# Nanobody variants against an ABC transporter domain-containing protein

The starting design is a nanobody that sits on its target, an ABC transporter domain-containing protein, mainly through two loops. CDR3 runs along the target's N-terminal stretch, while CDR2 meets a neighbouring patch of charged and nonpolar residues. All structures and outcomes here are computed, and none has been tested in the laboratory.

Target sequence: MTITATSTSAPETERVEPEVLLDVRAISKSFGGRVVLNDMSMRVHAGEVVAFLGANGSGKSTTLRAVNGLIEADSGDIEITGVRLNEASSARKAEARRAAATVFQKIHLVPRRTALQNVCAGGFSRLPAWRSIPPLFGDELKEEAMACLERVGLADRAHDKAGSLSGGQQQRVAIARALCQRPRMILADEPVSALDPRAADDVMRLLRQLAVEEGLGVAAVLHQPQLARLYADRVIGLRDGHLVFDCPTAELDDTELAALYL

Starting nanobody: EVQLVESGGGVVQPGGSLRLSCAASGFTDPIFIMYWYRQAAGIERELIARIGPLGREEYVDSVKGRFTISRDNSENTMYLQMNSLRAEDTGLYYCAAVTISPNPRNVWRYWGQGTLVTVSS

This is the structural model for those sequences.
Amino acid sequence: MTITATSTSAPETERVEPEVLLDVRAISKSFGGRVVLNDMSMRVHAGEVVAFLGANGSGKSTTLRAVNGLIEADSGDIEITGVRLNEASSARKAEARRAAATVFQKIHLVPRRTALQNVCAGGFSRLPAWRSIPPLFGDELKEEAMACLERVGLADRAHDKAGSLSGGQQQRVAIARALCQRPRMILADEPVSALDPRAADDVMRLLRQLAVEEGLGVAAVLHQPQLARLYADRVIGLRDGHLVFDCPTAELDDTELAALYL
Amino acid sequence: EVQLVESGGGVVQPGGSLRLSCAASGFTDPIFIMYWYRQAAGIERELIARIGPLGREEYVDSVKGRFTISRDNSENTMYLQMNSLRAEDTGLYYCAAVTISPNPRNVWRYWGQGTLVTVSS
């Protein structure tokens, strides 16, 4: 008796809600009795650029550092790609956090290594521990790293030492390293605050393109509201560790924005 | 014109292997993530694996270590390598893809027709 494949009508194409890549629920954090975050909640969706605005010390970077594990929140919950971190094993938590690649203000490239070598470091979590020591990178990782460099427009500088690149080019290499991690989202902690205005615009345009073209979520801490207006889909205003507003960028008005800094 | 076409289903003995394919065509928006779903008789369709545009693979626990999802960018085709098949893997296997339209931002999920996998002695 032969079992034949039966053609069955597929479900119809449907509009769906964008995937929630990051769900931060009521996190709080104090350092030495100083409250830095108080009941902070926010979300990042696939293909969405979210900008954090607010004065220094408002909790913007602390939120991202709680997500990537550089700090531990005192209370609340964080969910990354459907994994609740407070319920996950150490291994599952680490894997979920690797879905959220971080780009820092202070560019931590190794200046004596090439751009390509720096980008390869983004793929270390996928190698056996003994292969993560240079020059033991496999050809497959190098090919992936080159594709990441091409994505950021620096394939032609792949063999240049990172220290010879401009600050904006170094930040693009850092973004390529983040991409080599195969993330679902990028956490950009003041990614442009040390850059001249043109380089800052180029980096923000790249992050926007990654969201639109690759479906990545982007959460960026910014000091310049005009960059948020140009490149973010949503803006989150923080003051003294509290959420003041969370709205589509098109709905941001100057009164709400000014209130962040009072 | 948008199509997802699965192939590679069939009958296999327990412990055997199959490779499913999903060919995508006619998409004008980028395919951001692709999925394999499985539906056994009388049960709701369940997600079993997915792969992002940058190659991140995710699996449900019941198939981890046995199934491998992959994607061929040059062929615009996704695969599911199924090893160590069990009777409980029997079902209709659907490919799905999600796109994001940029303005206004709409997220669409598209489905294939399904390919039947039967694991029996």

Numbering is sequential along each chain, not by an antibody scheme. Each round changes one nanobody residue in the current lead, the best design so far, and is judged against that lead.

## Arginines in CDR2 and CDR3

Round 1. What does R56→E do in CDR2?

Prediction: It is predicted to weaken binding greatly. R56 forms a salt bridge with target E95, hydrogen-bonds to its backbone and rests against target A99 and R184. Glutamate leaves no reliable binding pose, plausibly because it turns attraction to E95 into repulsion.

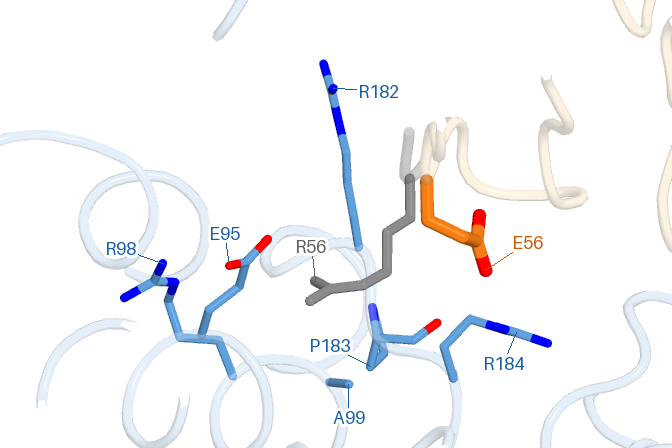
R56→E near target E95, A99 and R184, with the old side chain gray, the new one orange and target residues blue. In every panel, a dashed line is a polar contact in that particular model; the text follows the consensus of the predictions, so the two can differ.

Round 2. How does R109→Y fare in CDR3?

Prediction: Modelled binding weakens sharply. R109 pairs with target E14 through both a backbone hydrogen bond and a salt bridge, and touches target V16. With tyrosine, the nanobody cannot be placed confidently, which suggests that arginine's charge or shape matters here.

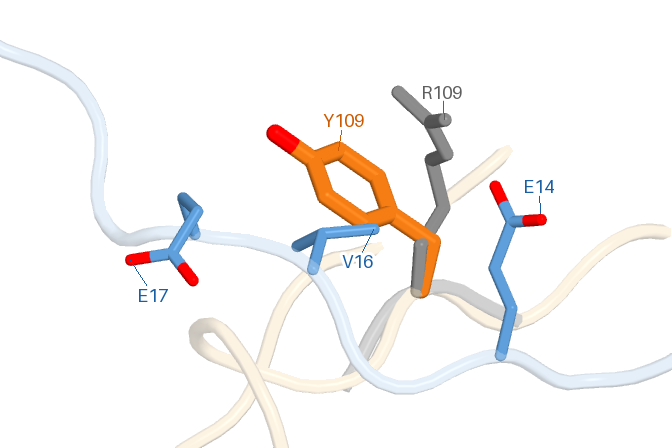
R109→Y, overlaid on the earlier pose, beside target E14, V16 and E17.

## CDR1 and the CDR2 patch

Round 3. What follows from Y35→H in CDR1?

Prediction: The change is predicted to strengthen binding, and H35 joins the current lead. Neither residue contacts the target steadily. Elsewhere, binder R56 gains contact with target R182, while framework R45 and Y94 lose theirs with target P11, so any benefit is probably indirect.

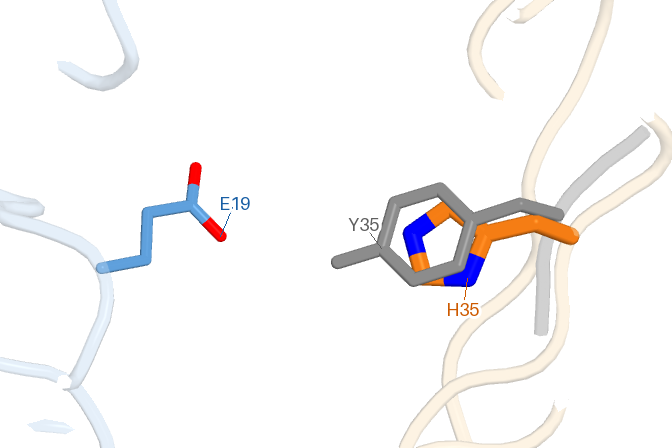
Y35→H with target E19.

Round 4. What happens with L54→D in CDR2?

Prediction: Binding is expected to weaken greatly. L54 lies against target P183 and L216, and the aspartate variant has no dependable pose. Burying a carboxylate against these nonpolar residues would probably cost hydration with little in return.

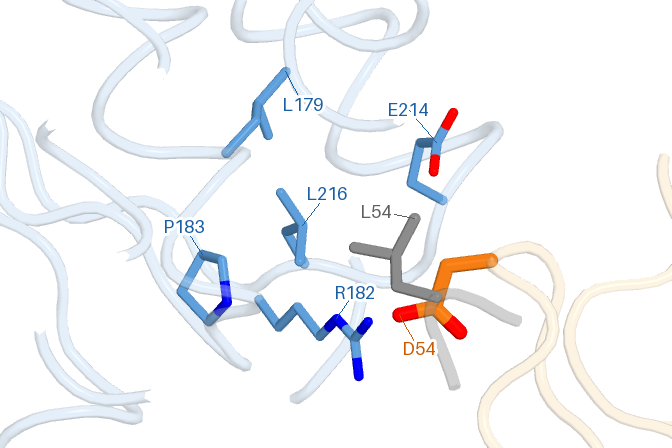
L54→D among target R182, P183 and L216.

Round 5. How does R50→K in CDR2 compare?

Prediction: Computed binding is about the same, so R50 stays. Lysine preserves the salt bridge to target E19 and, like arginine, sits near the positive target R184. Either basic side chain seems to serve.

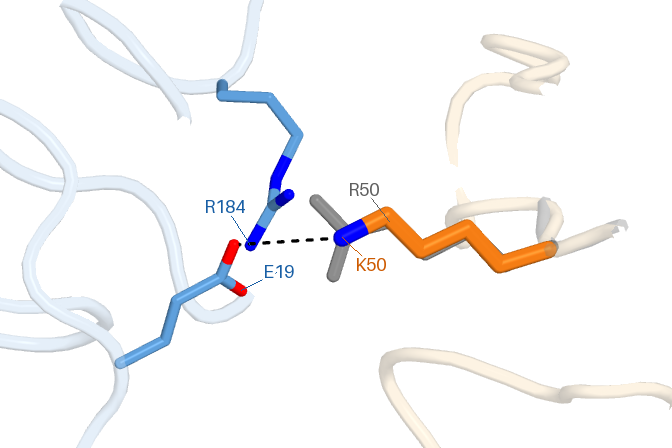
R50→K with target E19 and R184.

Round 6. What does R56→E do with H35 present?

Prediction: Again it is predicted to weaken binding greatly. In this lead, R56 hydrogen-bonds to the backbone of target E95 and touches target A99, R182 and R184. Glutamate once more leaves the pose uncertain.

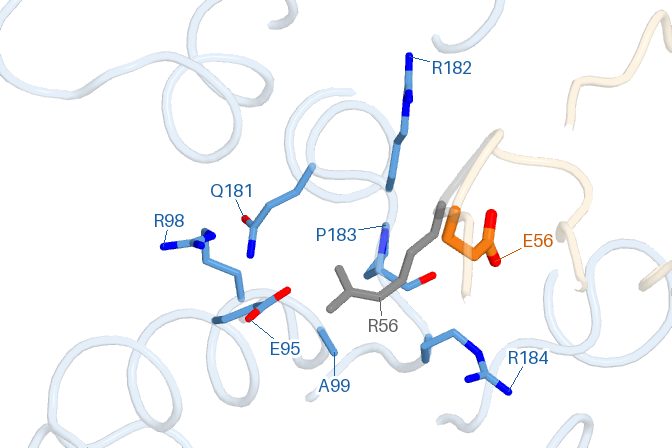
R56→E near target E95, A99, R182 and R184.

Round 7. And R56→L?

Prediction: This too weakens predicted binding greatly, with no trustworthy pose. Leucine adds no negative charge, so repulsion cannot be the whole explanation at this position. Both replacements lack arginine's reach, positive charge and side-chain hydrogen-bond donors, the likelier common cause.

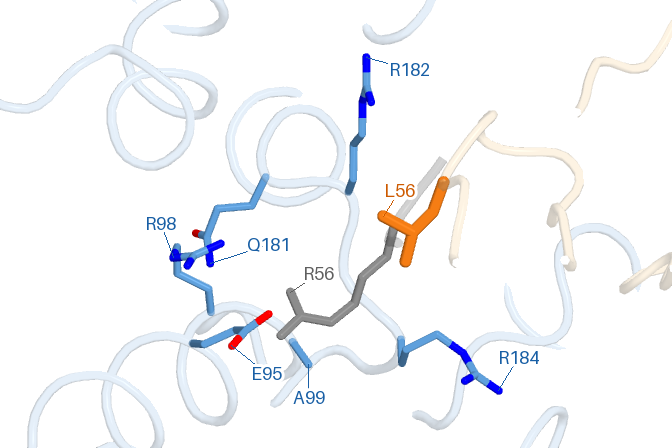
R56→L near target E95, A99, R182 and R184.

## The CDR3 edge and CDR1

Round 8. What is the effect of N106→S in CDR3?

Prediction: Modelled binding hardly moves, and N106 is retained. Its hydrogen bond to target R15 gives way to a glancing contact from the shorter serine, while binder R105 picks up target E48. The bond appears either dispensable or compensated.

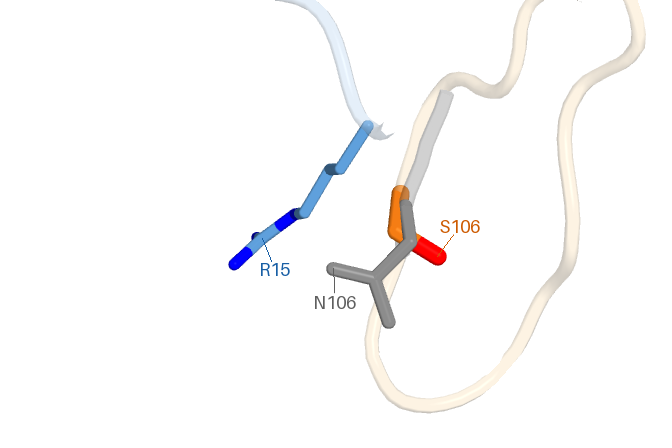
N106→S beside target R15.

Round 9. What comes of D29→F in CDR1?

Prediction: A large weakening of binding is predicted, and no convincing pose emerges. D29 has no stable target contact, so the contacts do not explain this. A bulky ring might disturb the loop's shape.

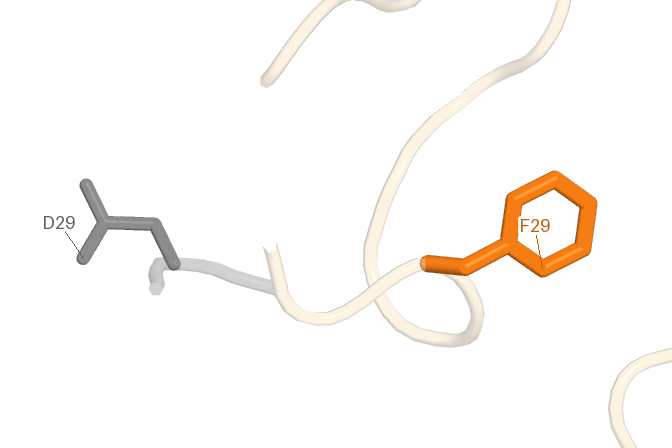
D29→F, overlaid on the earlier pose, with no target residue close enough to draw.

Round 10. How does I33→F fare in the same loop?

Prediction: It is predicted to weaken binding. I33 only grazes target R184, whereas phenylalanine presses against it, and binder N106 adds packing with target R15. The added contacts do not account for the loss, though the ring may crowd R184.

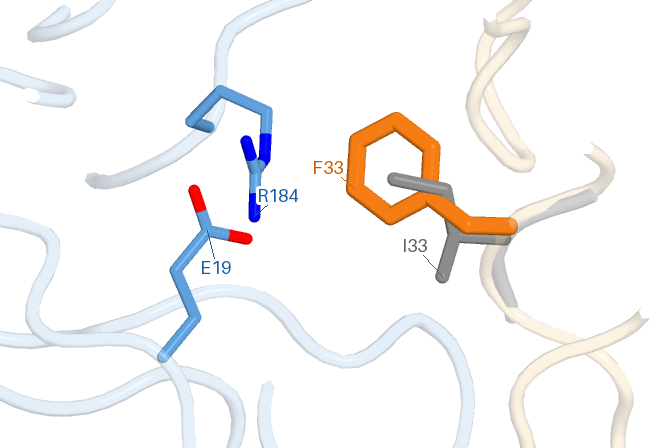
I33→F with target E19 and R184.

## Along CDR3 and CDR2

Round 11. What does V107→L do in CDR3?

Prediction: Computed binding weakens. Both residues make a backbone hydrogen bond with target V16 and touch target V16 and P18, and binder R105 gains contact with target V212. No lost contact explains the result; perhaps the smaller, β-branched valine better suits this backbone pairing.

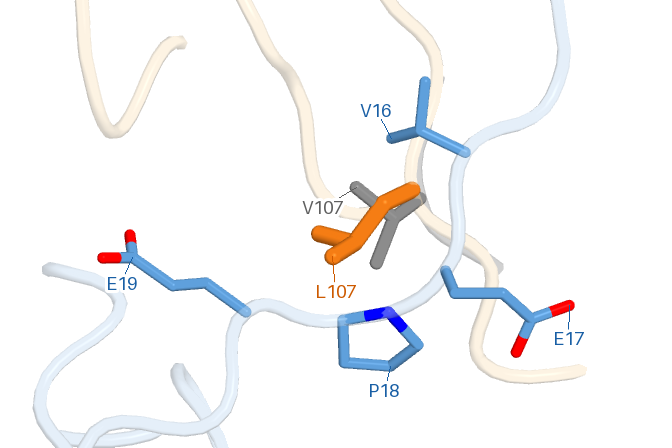
V107→L alongside target V16, E17, P18 and E19.

Round 12. What about E58→S in CDR2?

Prediction: The change is expected to weaken binding severely. E58 forms a salt bridge with target R184, which short, neutral serine cannot do, and the pose becomes unreliable. The acid may also offset repulsion between that arginine and binder R50.

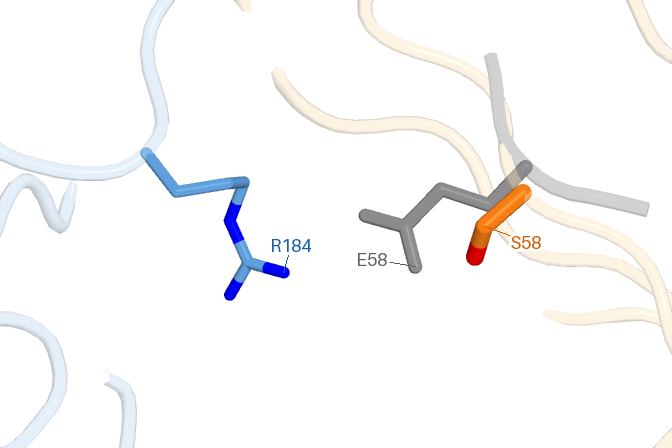
E58→S beside target R184.

Round 13. What follows from V98→E in CDR3?

Prediction: Binding is predicted to strengthen, and the current lead now carries H35 and E98. Valine has no lasting target contact, and glutamate only brushes target V16. The pose shifts, so the gain may come from how the nanobody is seated.

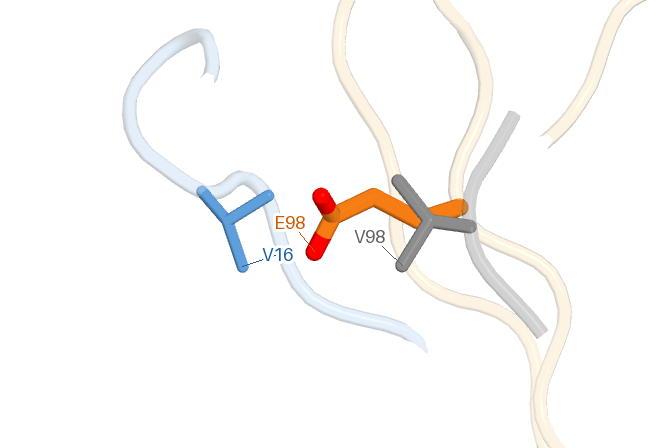
V98→E near target V16.

Round 14. How does P102→L in CDR3 compare?

Prediction: Expected binding is essentially unchanged, so P102 stays. Leucine keeps proline's contacts with target G47 and E48 and reaches target D233, while binder I31 meets target E214. Extra nonpolar surface against acidic residues may offer little.

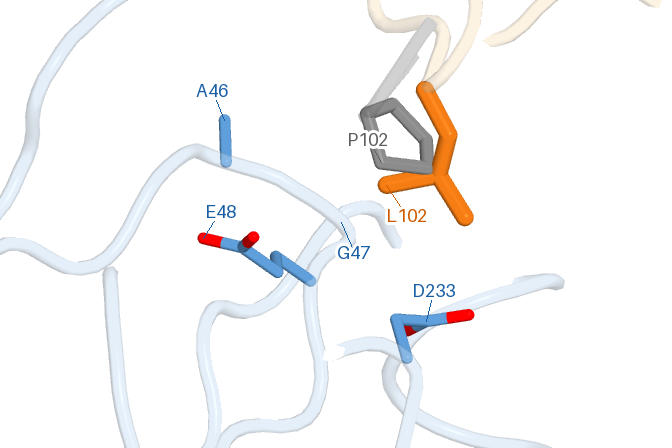
P102→L among target A46, G47, E48 and D233.

Round 15. What happens with W108→Y in CDR3?

Prediction: Modelled binding holds about level, and W108 remains. Tryptophan lies along target T13, E14 and R15; tyrosine keeps T13 and R15. The pose shifts, and target E12 gains a salt bridge from framework R45 and contact with framework W111, possibly offsetting the loss.

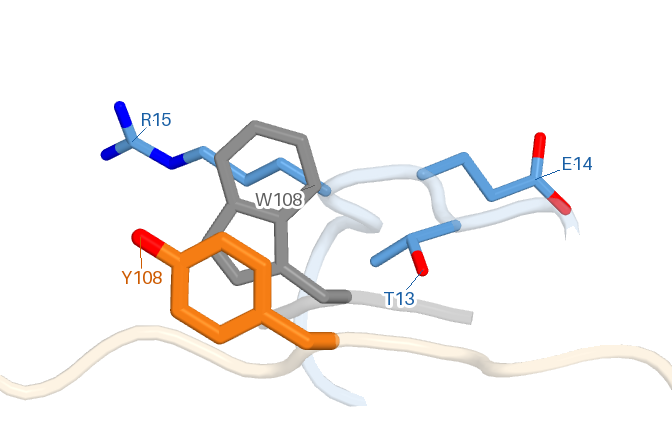
W108→Y beside target T13, E14 and R15.

## The CDR2 turn

Round 16. What is the effect of P53→S?

Prediction: It is predicted to strengthen binding, and S53 enters the current lead. Proline simply rests against target E214, whereas serine hydrogen-bonds to it. The pose shifts, bringing binder P30 against target E213 and binder F32 against target E214. Both the new bond and the reseating may contribute.

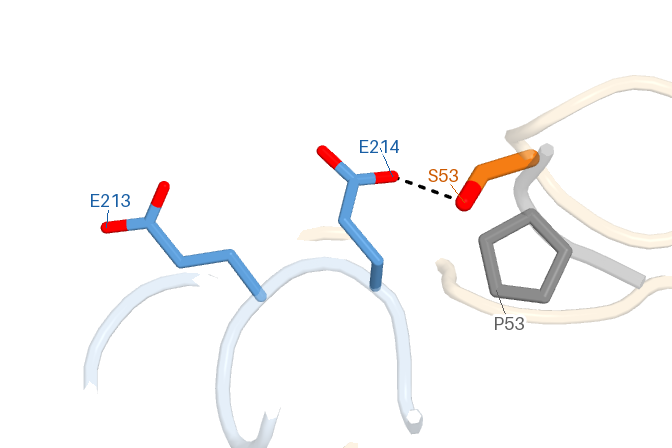
P53→S with target E213 and E214.

Round 17. What does G55→P do?

Prediction: Computed binding weakens, so G55 stays. Glycine's backbone hydrogen bond to target R182 is replaced by simple packing. Proline has no amide hydrogen and restricts the backbone, either of which could cost that bond.

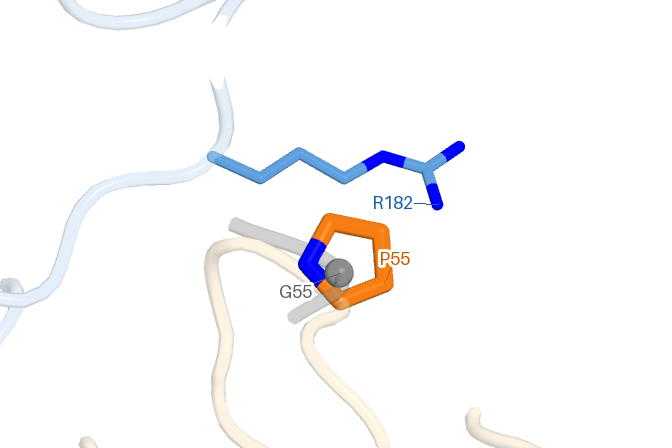
G55→P beside target R182.

## The whole interface

The best design combines Y35→H, V98→E and P53→S. Together they are predicted to strengthen binding greatly over the start, and the modelled interface is confident.

Final nanobody: EVQLVESGGGVVQPGGSLRLSCAASGFTDPIFIMHWYRQAAGIERELIARIGSLGREEYVDSVKGRFTISRDNSENTMYLQMNSLRAEDTGLYYCAAETISPNPRNVWRYWGQGTLVTVSS

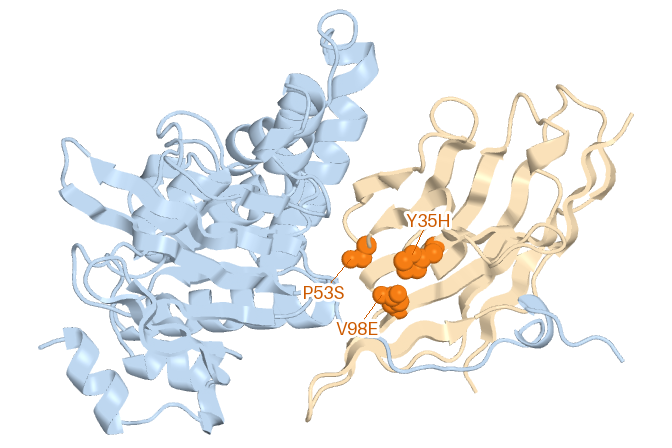
The final complex, with the target pale blue, the binder pale orange and side chains that differ from the start as orange spheres.

In CDR2, the predictions favor a close chemical match at each position: arginine at 56 toward target E95, an acid at 58 for target R184, and either arginine or lysine at 50 for target E19. The turn does best with a hydrogen-bonding serine at 53 for target E214, a nonpolar leucine at 54 against target P183 and L216, and glycine at 55.

In CDR3, they favor valine at 107 and arginine at 109, whose backbones pair with target V16 and E14 respectively. Binder positions 102, 106 and 108 tolerate the alternatives tried. Histidine at 35 and glutamate at 98 are preferred despite little direct contact.

The predictions argue against removing the charges at binder positions 56, 58 and 109, placing an acid at 54 or proline at 55, and adding bulk at 29, 33 or 107. Against this target, extra contacts alone do not promise stronger predicted binding.